# An antibody Fv against a Xanthomonas LprI family protein

The starting design is an antibody Fv modelled across a helical face and a neighboring loop of its target, a lysozyme inhibitor LprI family protein from Xanthomonas. All structures and binding effects here are predicted by computation, not measured in a laboratory.

Target sequence: MDLATTAQSNACWTKEVAQSQAHLNDYLQAARTRALTDFGLSADAFDAAQAAWRTYSERQCGNVRVLWGTASVALAKAASCRVDLNDQRSHDLWKSYLTYADRTPSIMPEPALRSGK

Starting design: VH: EVQLVESGGGVVQPGRSLRLSCAASGFTEDILFSHWVRQAPGKGLEWVAVIGNSGGIIYYADSVKGRFTISRDNSKSTLYLQMNNLRAEDTAVYYCARQLLPLRRRRGGPLHYLEYWGQGTLVTVSS VL: QSVLTQPPSVSAAPGQKVTISCSGSSSIIEYYIVSWYQQLPGTAPKLLIYDNSKRPSGIPDRFSGSKSGTSATLGITGLQTGDEADYYCGTFDSKNARLVFGGGTKLTVL

Numbering is sequential along each chain. Heavy-chain CDR-H2 gathers around target Asp26, hydrogen bonding to it through the loop's backbone, while CDR-H3 follows the helix to target Thr37. On the target loop, heavy-chain Leu32 and Phe33 rest against Met108, and the light chain meets Arg103, Pro105 and Pro109. Each round modifies the parent sequence, meaning the best design so far.

## The target helix and the loop beside it

Round 1 combines heavy-chain Asp30→Phe with light-chain Tyr31→Asn, and predicted affinity rises. Heavy-chain Asp30 only grazes target Gln29 and Thr33, whereas Phe packs against both and against Ala30. Light-chain Asn31 keeps a hydrogen bond to target Arg103 but gives up the tyrosine's packing. An aromatic ring plausibly covers the helix's nonpolar atoms better than a carboxylate, although neither replacement is tested alone. Both enter the parent sequence.

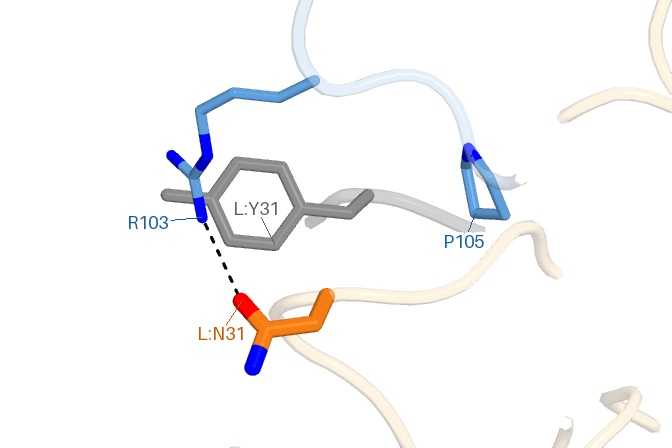
Light-chain Tyr31→Asn beside target Arg103 and Pro105, with the old side chain gray, the new one orange and target residues blue. Here and below, any dashes link polar atoms that lie close in one sampled model; the discussion ignores those that don't recur across predictions.

Round 2, heavy-chain Leu103→Arg with His112→Leu, is computed to be unfavorable. Leu103 lies against target Thr33 and Thr37, which Arg hardly reaches. Heavy-chain Leu112 trades a hydrogen bond to the target Ser106 backbone for packing against Ile107. Lost nonpolar cover over the threonines may contribute, and the pair is dropped.

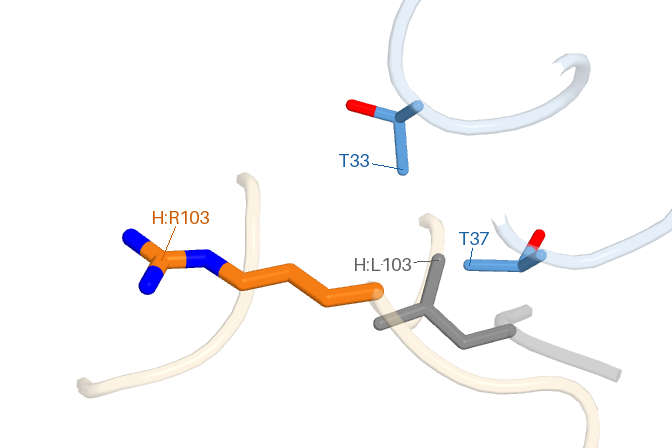
Heavy-chain Leu103→Arg near target Thr33 and Thr37, with the old binder laid onto the new pose.

## Along the helix from Asp26 to Asp38

In round 3, heavy-chain Gly52→Asp brings a large predicted loss. Glycine just brushes target Asp26, and the variant cannot be placed reliably, so its contacts are unknown. Crowding is a reasonable inference, perhaps compounded by repulsion between carboxylates. Glycine stays.

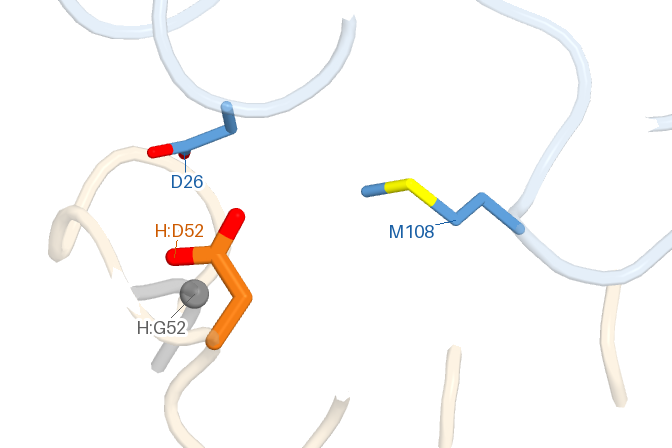
Heavy-chain Gly52→Asp with target Asp26 and Met108.

Heavy-chain Arg104→Glu, in round 4, is predicted to be deleterious. Arg packs against target Asp38 and hydrogen bonds to it through its own backbone; Glu holds no lasting contact. An acidic side chain probably fares poorly beside that aspartate, despite a new backbone hydrogen bond from heavy-chain Gly109 to target Tyr100. Arg is retained.

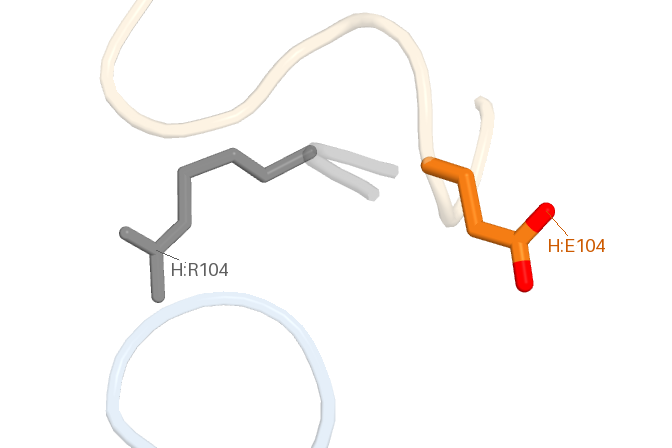
Heavy-chain Arg104→Glu, with the old binder laid onto the new pose.

Round 5 makes heavy-chain Asn53→Lys and Leu101→His, and predicted affinity falls sharply. Lys keeps the backbone hydrogen bond to target Asp26 but loses the bond to Gln29. Where Leu packs against target Thr33 and Ile107, His contacts Ala30, Thr33 and Arg34 and hydrogen bonds to the Ala30 backbone. Burying a polar ring may cost more than these contacts return, but the two effects are not separated. Neither replacement is kept.

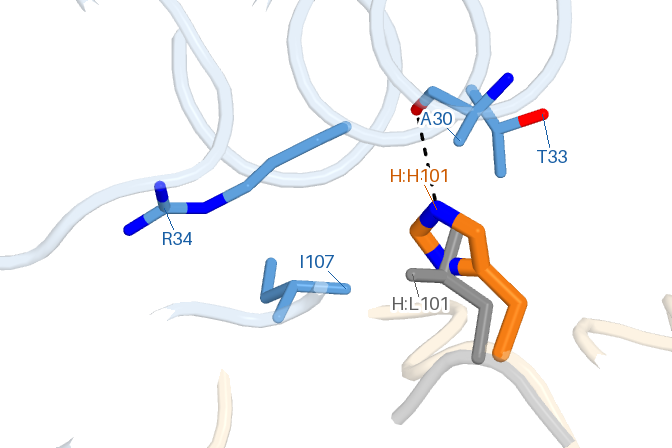
Heavy-chain Leu101→His among target Ala30, Thr33, Arg34 and Ile107.

## CDR-H3 and CDR-L3 at the target loop

Round 6 tests heavy-chain His112→Asn and yields a predicted gain. The histidine's hydrogen bond to the target Ser106 backbone disappears, and Asn has no stable target contact in this model. Elsewhere, light-chain Ser94 bonds to that backbone and heavy-chain Leu103 adds packing against target Arg34 and Asp38, while heavy-chain Pro110 leaves target Tyr100. The benefit seems indirect, perhaps from loops settling around a small polar residue. Asn112 joins the parent sequence.

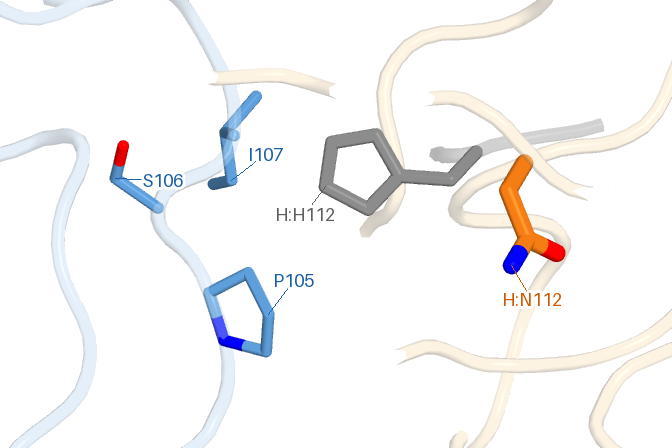
Heavy-chain His112→Asn beside target Pro105, Ser106 and Ile107.

Round 7 pairs heavy-chain Leu111→Gly with light-chain Leu99→Glu and is computed to be favorable. Neither position steadily touches the target before or after, so their own contacts do not explain the result. Other heavy-chain residues engage: Tyr59 packs against target Pro109, Pro110 returns to target Tyr100, and the Arg105 backbone bonds to target Asp38. A change in loop shape is possible, though it cannot be assigned to either replacement. Both are carried forward.

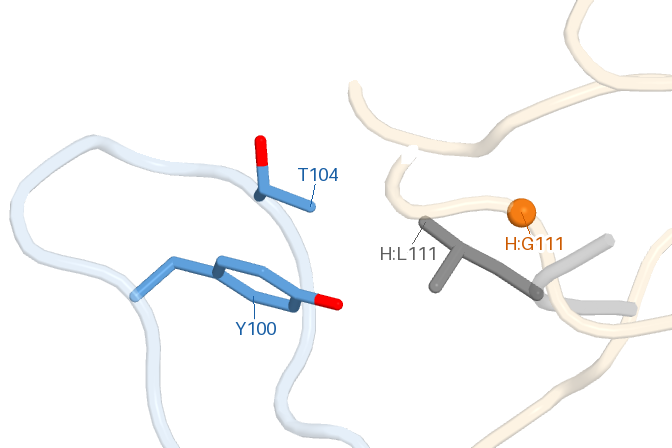
Heavy-chain Leu111→Gly with target Tyr100 and Thr104.

## CDR-H3 beside target Asp38

In round 8, heavy-chain Asn53→Lys with Arg104→His is predicted to be roughly neutral. Lys preserves the backbone bond to target Asp26 and adds packing against Gln29. His keeps its backbone bond to target Asp38 but loses the arginine's packing and side-chain hydrogen bond. These effects may offset each other. Tolerance of Lys here casts suspicion on heavy-chain His101 in round 5, although the backgrounds differ. The parent sequence stands.

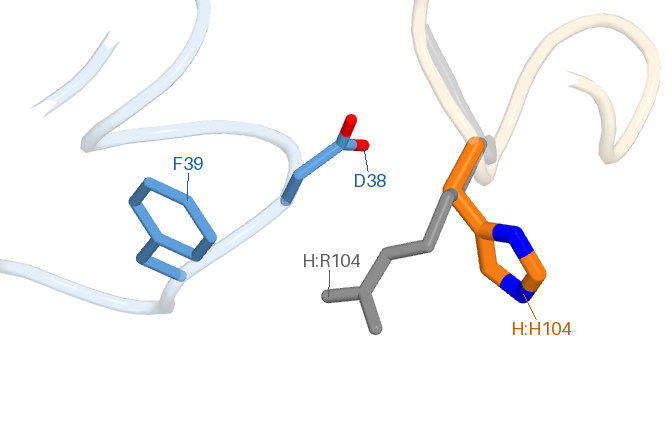
Heavy-chain Arg104→His beside target Asp38 and Phe39.

With heavy-chain Arg104→Lys in round 9, predicted affinity is essentially unchanged. Lys retains the backbone hydrogen bond and packing at target Asp38, losing only the side-chain bond to that residue's backbone. The guanidinium group therefore appears dispensable, but Arg remains in the parent sequence.

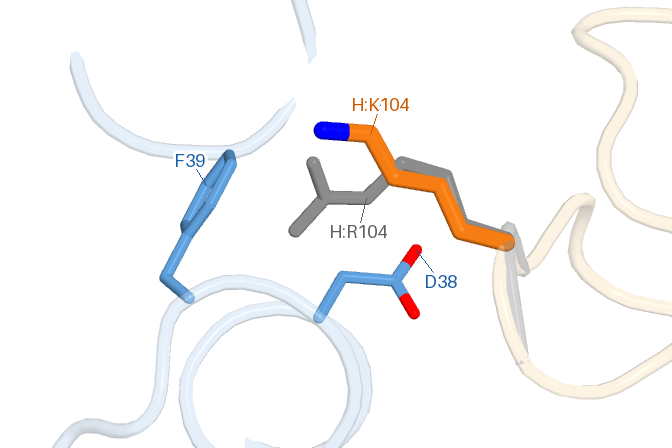
Heavy-chain Arg104→Lys beside target Asp38 and Phe39.

## The heavy-chain loops against the helix

Round 10 introduces heavy-chain Gly52→Ile and Gly56→Arg, for a large predicted loss. Ile packs against target Asp26 and Arg against target Ala22, but the backbone bonds from heavy-chain positions 53 and 56 to Asp26 vanish. Heavy-chain Phe33 also loses target Met108. Added bulk seems to disturb the loop's fit around the aspartate, and both glycines stay.

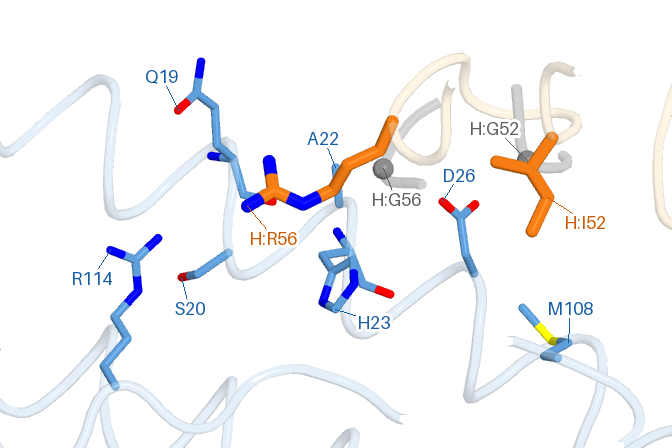
Heavy-chain Gly56→Arg and Gly52→Ile with target residues including Ala22, His23, Asp26 and Met108.

Heavy-chain Phe33→Trp and Gly56→Tyr, in round 11, are computed to be strongly unfavorable. In the parent sequence, Phe rests on target Met108 and the glycine backbone bonds to target Asp26. The variant has no trustworthy bound model, so crowding by the larger rings is only a conjecture. The pair is discarded.

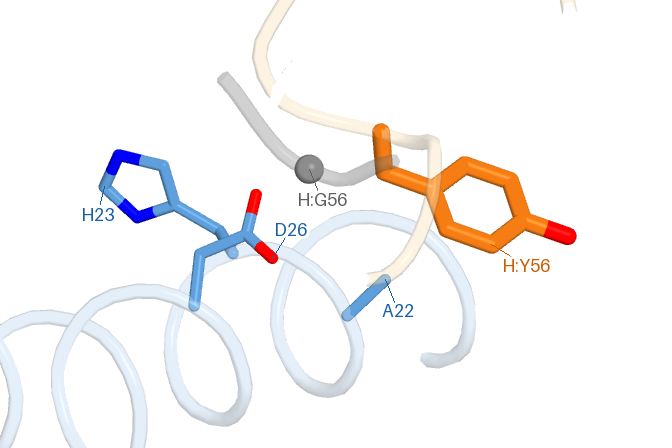
Heavy-chain Gly56→Tyr near target Ala22, His23 and Asp26.

Round 12 makes heavy-chain Gly55→Lys and Gly56→His, and predicted affinity falls steeply. Lys, like the glycine before it, only skims the target. His keeps the backbone bond to target Asp26 and adds packing against Gln19, Ala22 and His23, while heavy-chain Tyr59 loses target Pro109. These contacts hardly explain so large a loss; the turn may need backbone angles that glycine adopts most easily. Neither replacement is kept.

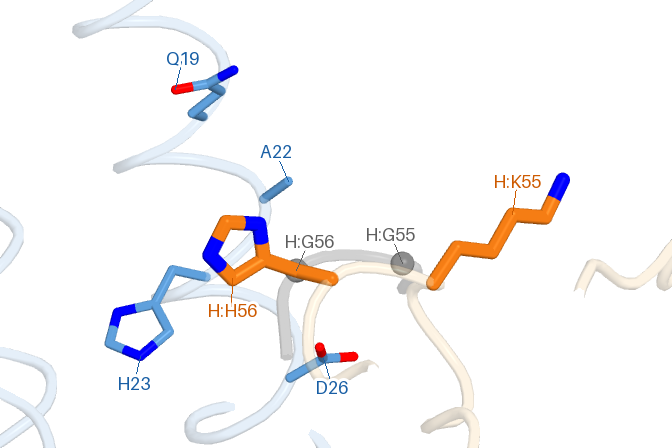
Heavy-chain Gly56→His and Gly55→Lys with target Gln19, Ala22, His23 and Asp26.

In round 13, heavy-chain Pro102→Trp with Arg104→His is predicted to be highly deleterious. Pro packs against target Ile107, whereas Trp merely grazes target Thr37, and His retains none of the arginine's hold on target Asp38. Heavy-chain Leu103 loses target Arg34 and Asp38, and heavy-chain Phe30 loses target Thr33. Since the same His is tolerated in round 8, replacing the loop-stiffening proline is the likelier cause, though it is not isolated. The parent sequence is unchanged.

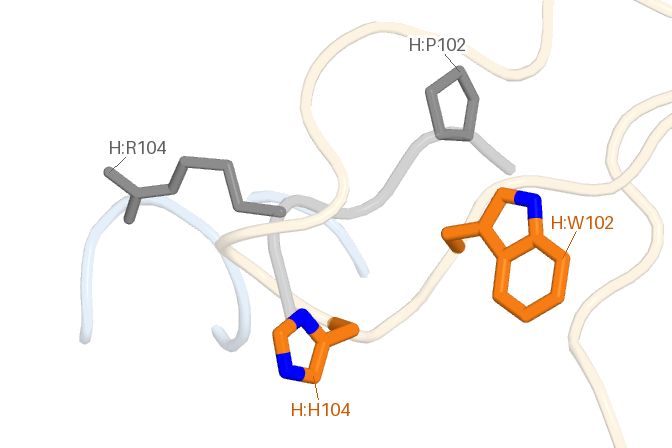
Heavy-chain Arg104→His and Pro102→Trp, with the old binder laid onto the new pose.

Round 14 tests heavy-chain Gly56→Ile, a predicted loss. Ile gains packing against target Gln19, Ala22 and His23 but forfeits the backbone bond to Asp26, as does heavy-chain Asn53. Heavy-chain Ser54 shifts its contacts from target Asn25 and Asp26 to Ala22. New packing apparently cannot make up for disturbing the glycine turn, a reading consistent with the Arg, Tyr and His variants. Glycine is retained.

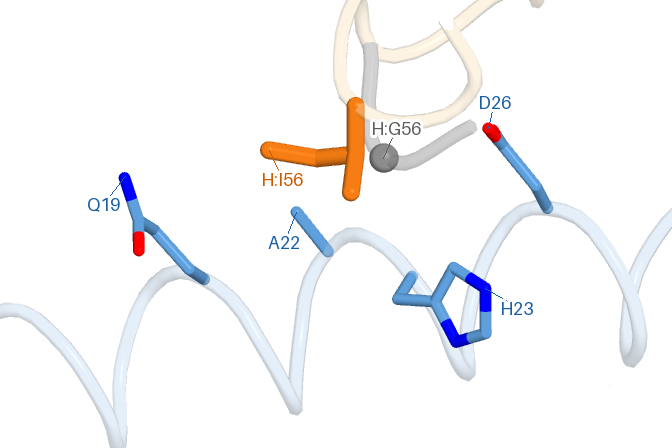
Heavy-chain Gly56→Ile with target Gln19, Ala22, His23 and Asp26.

Round 15 combines heavy-chain Gly52→Arg with light-chain Tyr32→Val and is computed to be very unfavorable. The glycine lies at the edge of target Asp26 and the tyrosine packs against target Pro105; the variant's placement is too uncertain to assign contacts. Acidic, nonpolar and basic residues at heavy-chain position 52 all accompany large predicted losses, suggesting a lack of room, although only Asp is tested alone. Both replacements are rejected.

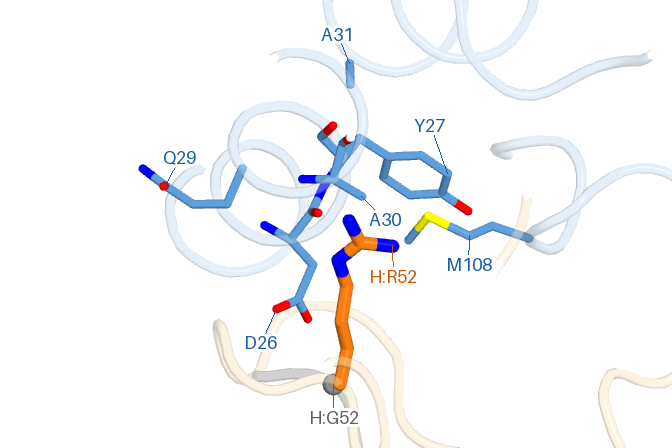
Heavy-chain Gly52→Arg laid onto the earlier design's pose, with target residues including Asp26, Tyr27, Ala30 and Met108.

## The whole interface

The best design is the parent sequence from round 7. It carries heavy-chain Asp30→Phe, Leu111→Gly and His112→Asn, with light-chain Tyr31→Asn and Leu99→Glu. Its predicted gain over the start is large, and its interface is modelled with confidence.

Final design: VH: EVQLVESGGGVVQPGRSLRLSCAASGFTEFILFSHWVRQAPGKGLEWVAVIGNSGGIIYYADSVKGRFTISRDNSKSTLYLQMNNLRAEDTAVYYCARQLLPLRRRRGGPGNYLEYWGQGTLVTVSS VL: QSVLTQPPSVSAAPGQKVTISCSGSSSIIENYIVSWYQQLPGTAPKLLIYDNSKRPSGIPDRFSGSKSGTSATLGITGLQTGDEADYYCGTFDSKNAREVFGGGTKLTVL

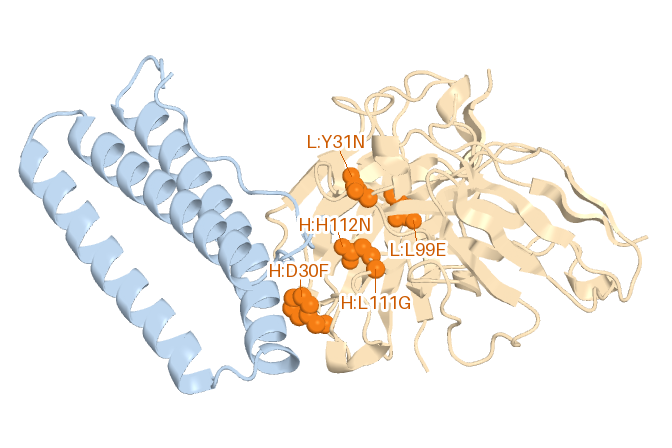
The final complex, with the target pale blue, the binder pale orange and side chains that differ from the start as orange spheres.

The predictions favor a compact CDR-H2 in which the backbones of heavy-chain Asn53, Ser54, Gly56 and Ile57 hydrogen bond to target Asp26. Along the target helix from Gln29 to Asp38, they favor nonpolar cover from heavy-chain Phe30, Leu101 and Leu103. Target Asp38 takes backbone hydrogen bonds from heavy-chain positions 104 and 105, with Arg or Lys serving about equally at 104.

On the target loop, the favored design uses mostly nonpolar and aromatic side chains: heavy-chain Leu32 and Phe33 on Met108, Tyr59 on Pro109, Pro102 on Ile107 and Pro110 on Tyr100, plus light-chain Tyr32 on Pro105. Asn is preferred to His at heavy-chain 112, and in the final model it bonds to the target Ile107 backbone.

In the heavy chain, the predictions argue against an acid at 104 and against replacing Gly52 or Gly56. Less directly, from paired replacements, they discourage changing Gly55 or Pro102 and putting polar residues at 101 or 103. Overall, they favor preserving the backbone fit around the two target aspartates over adding side-chain contacts at its expense.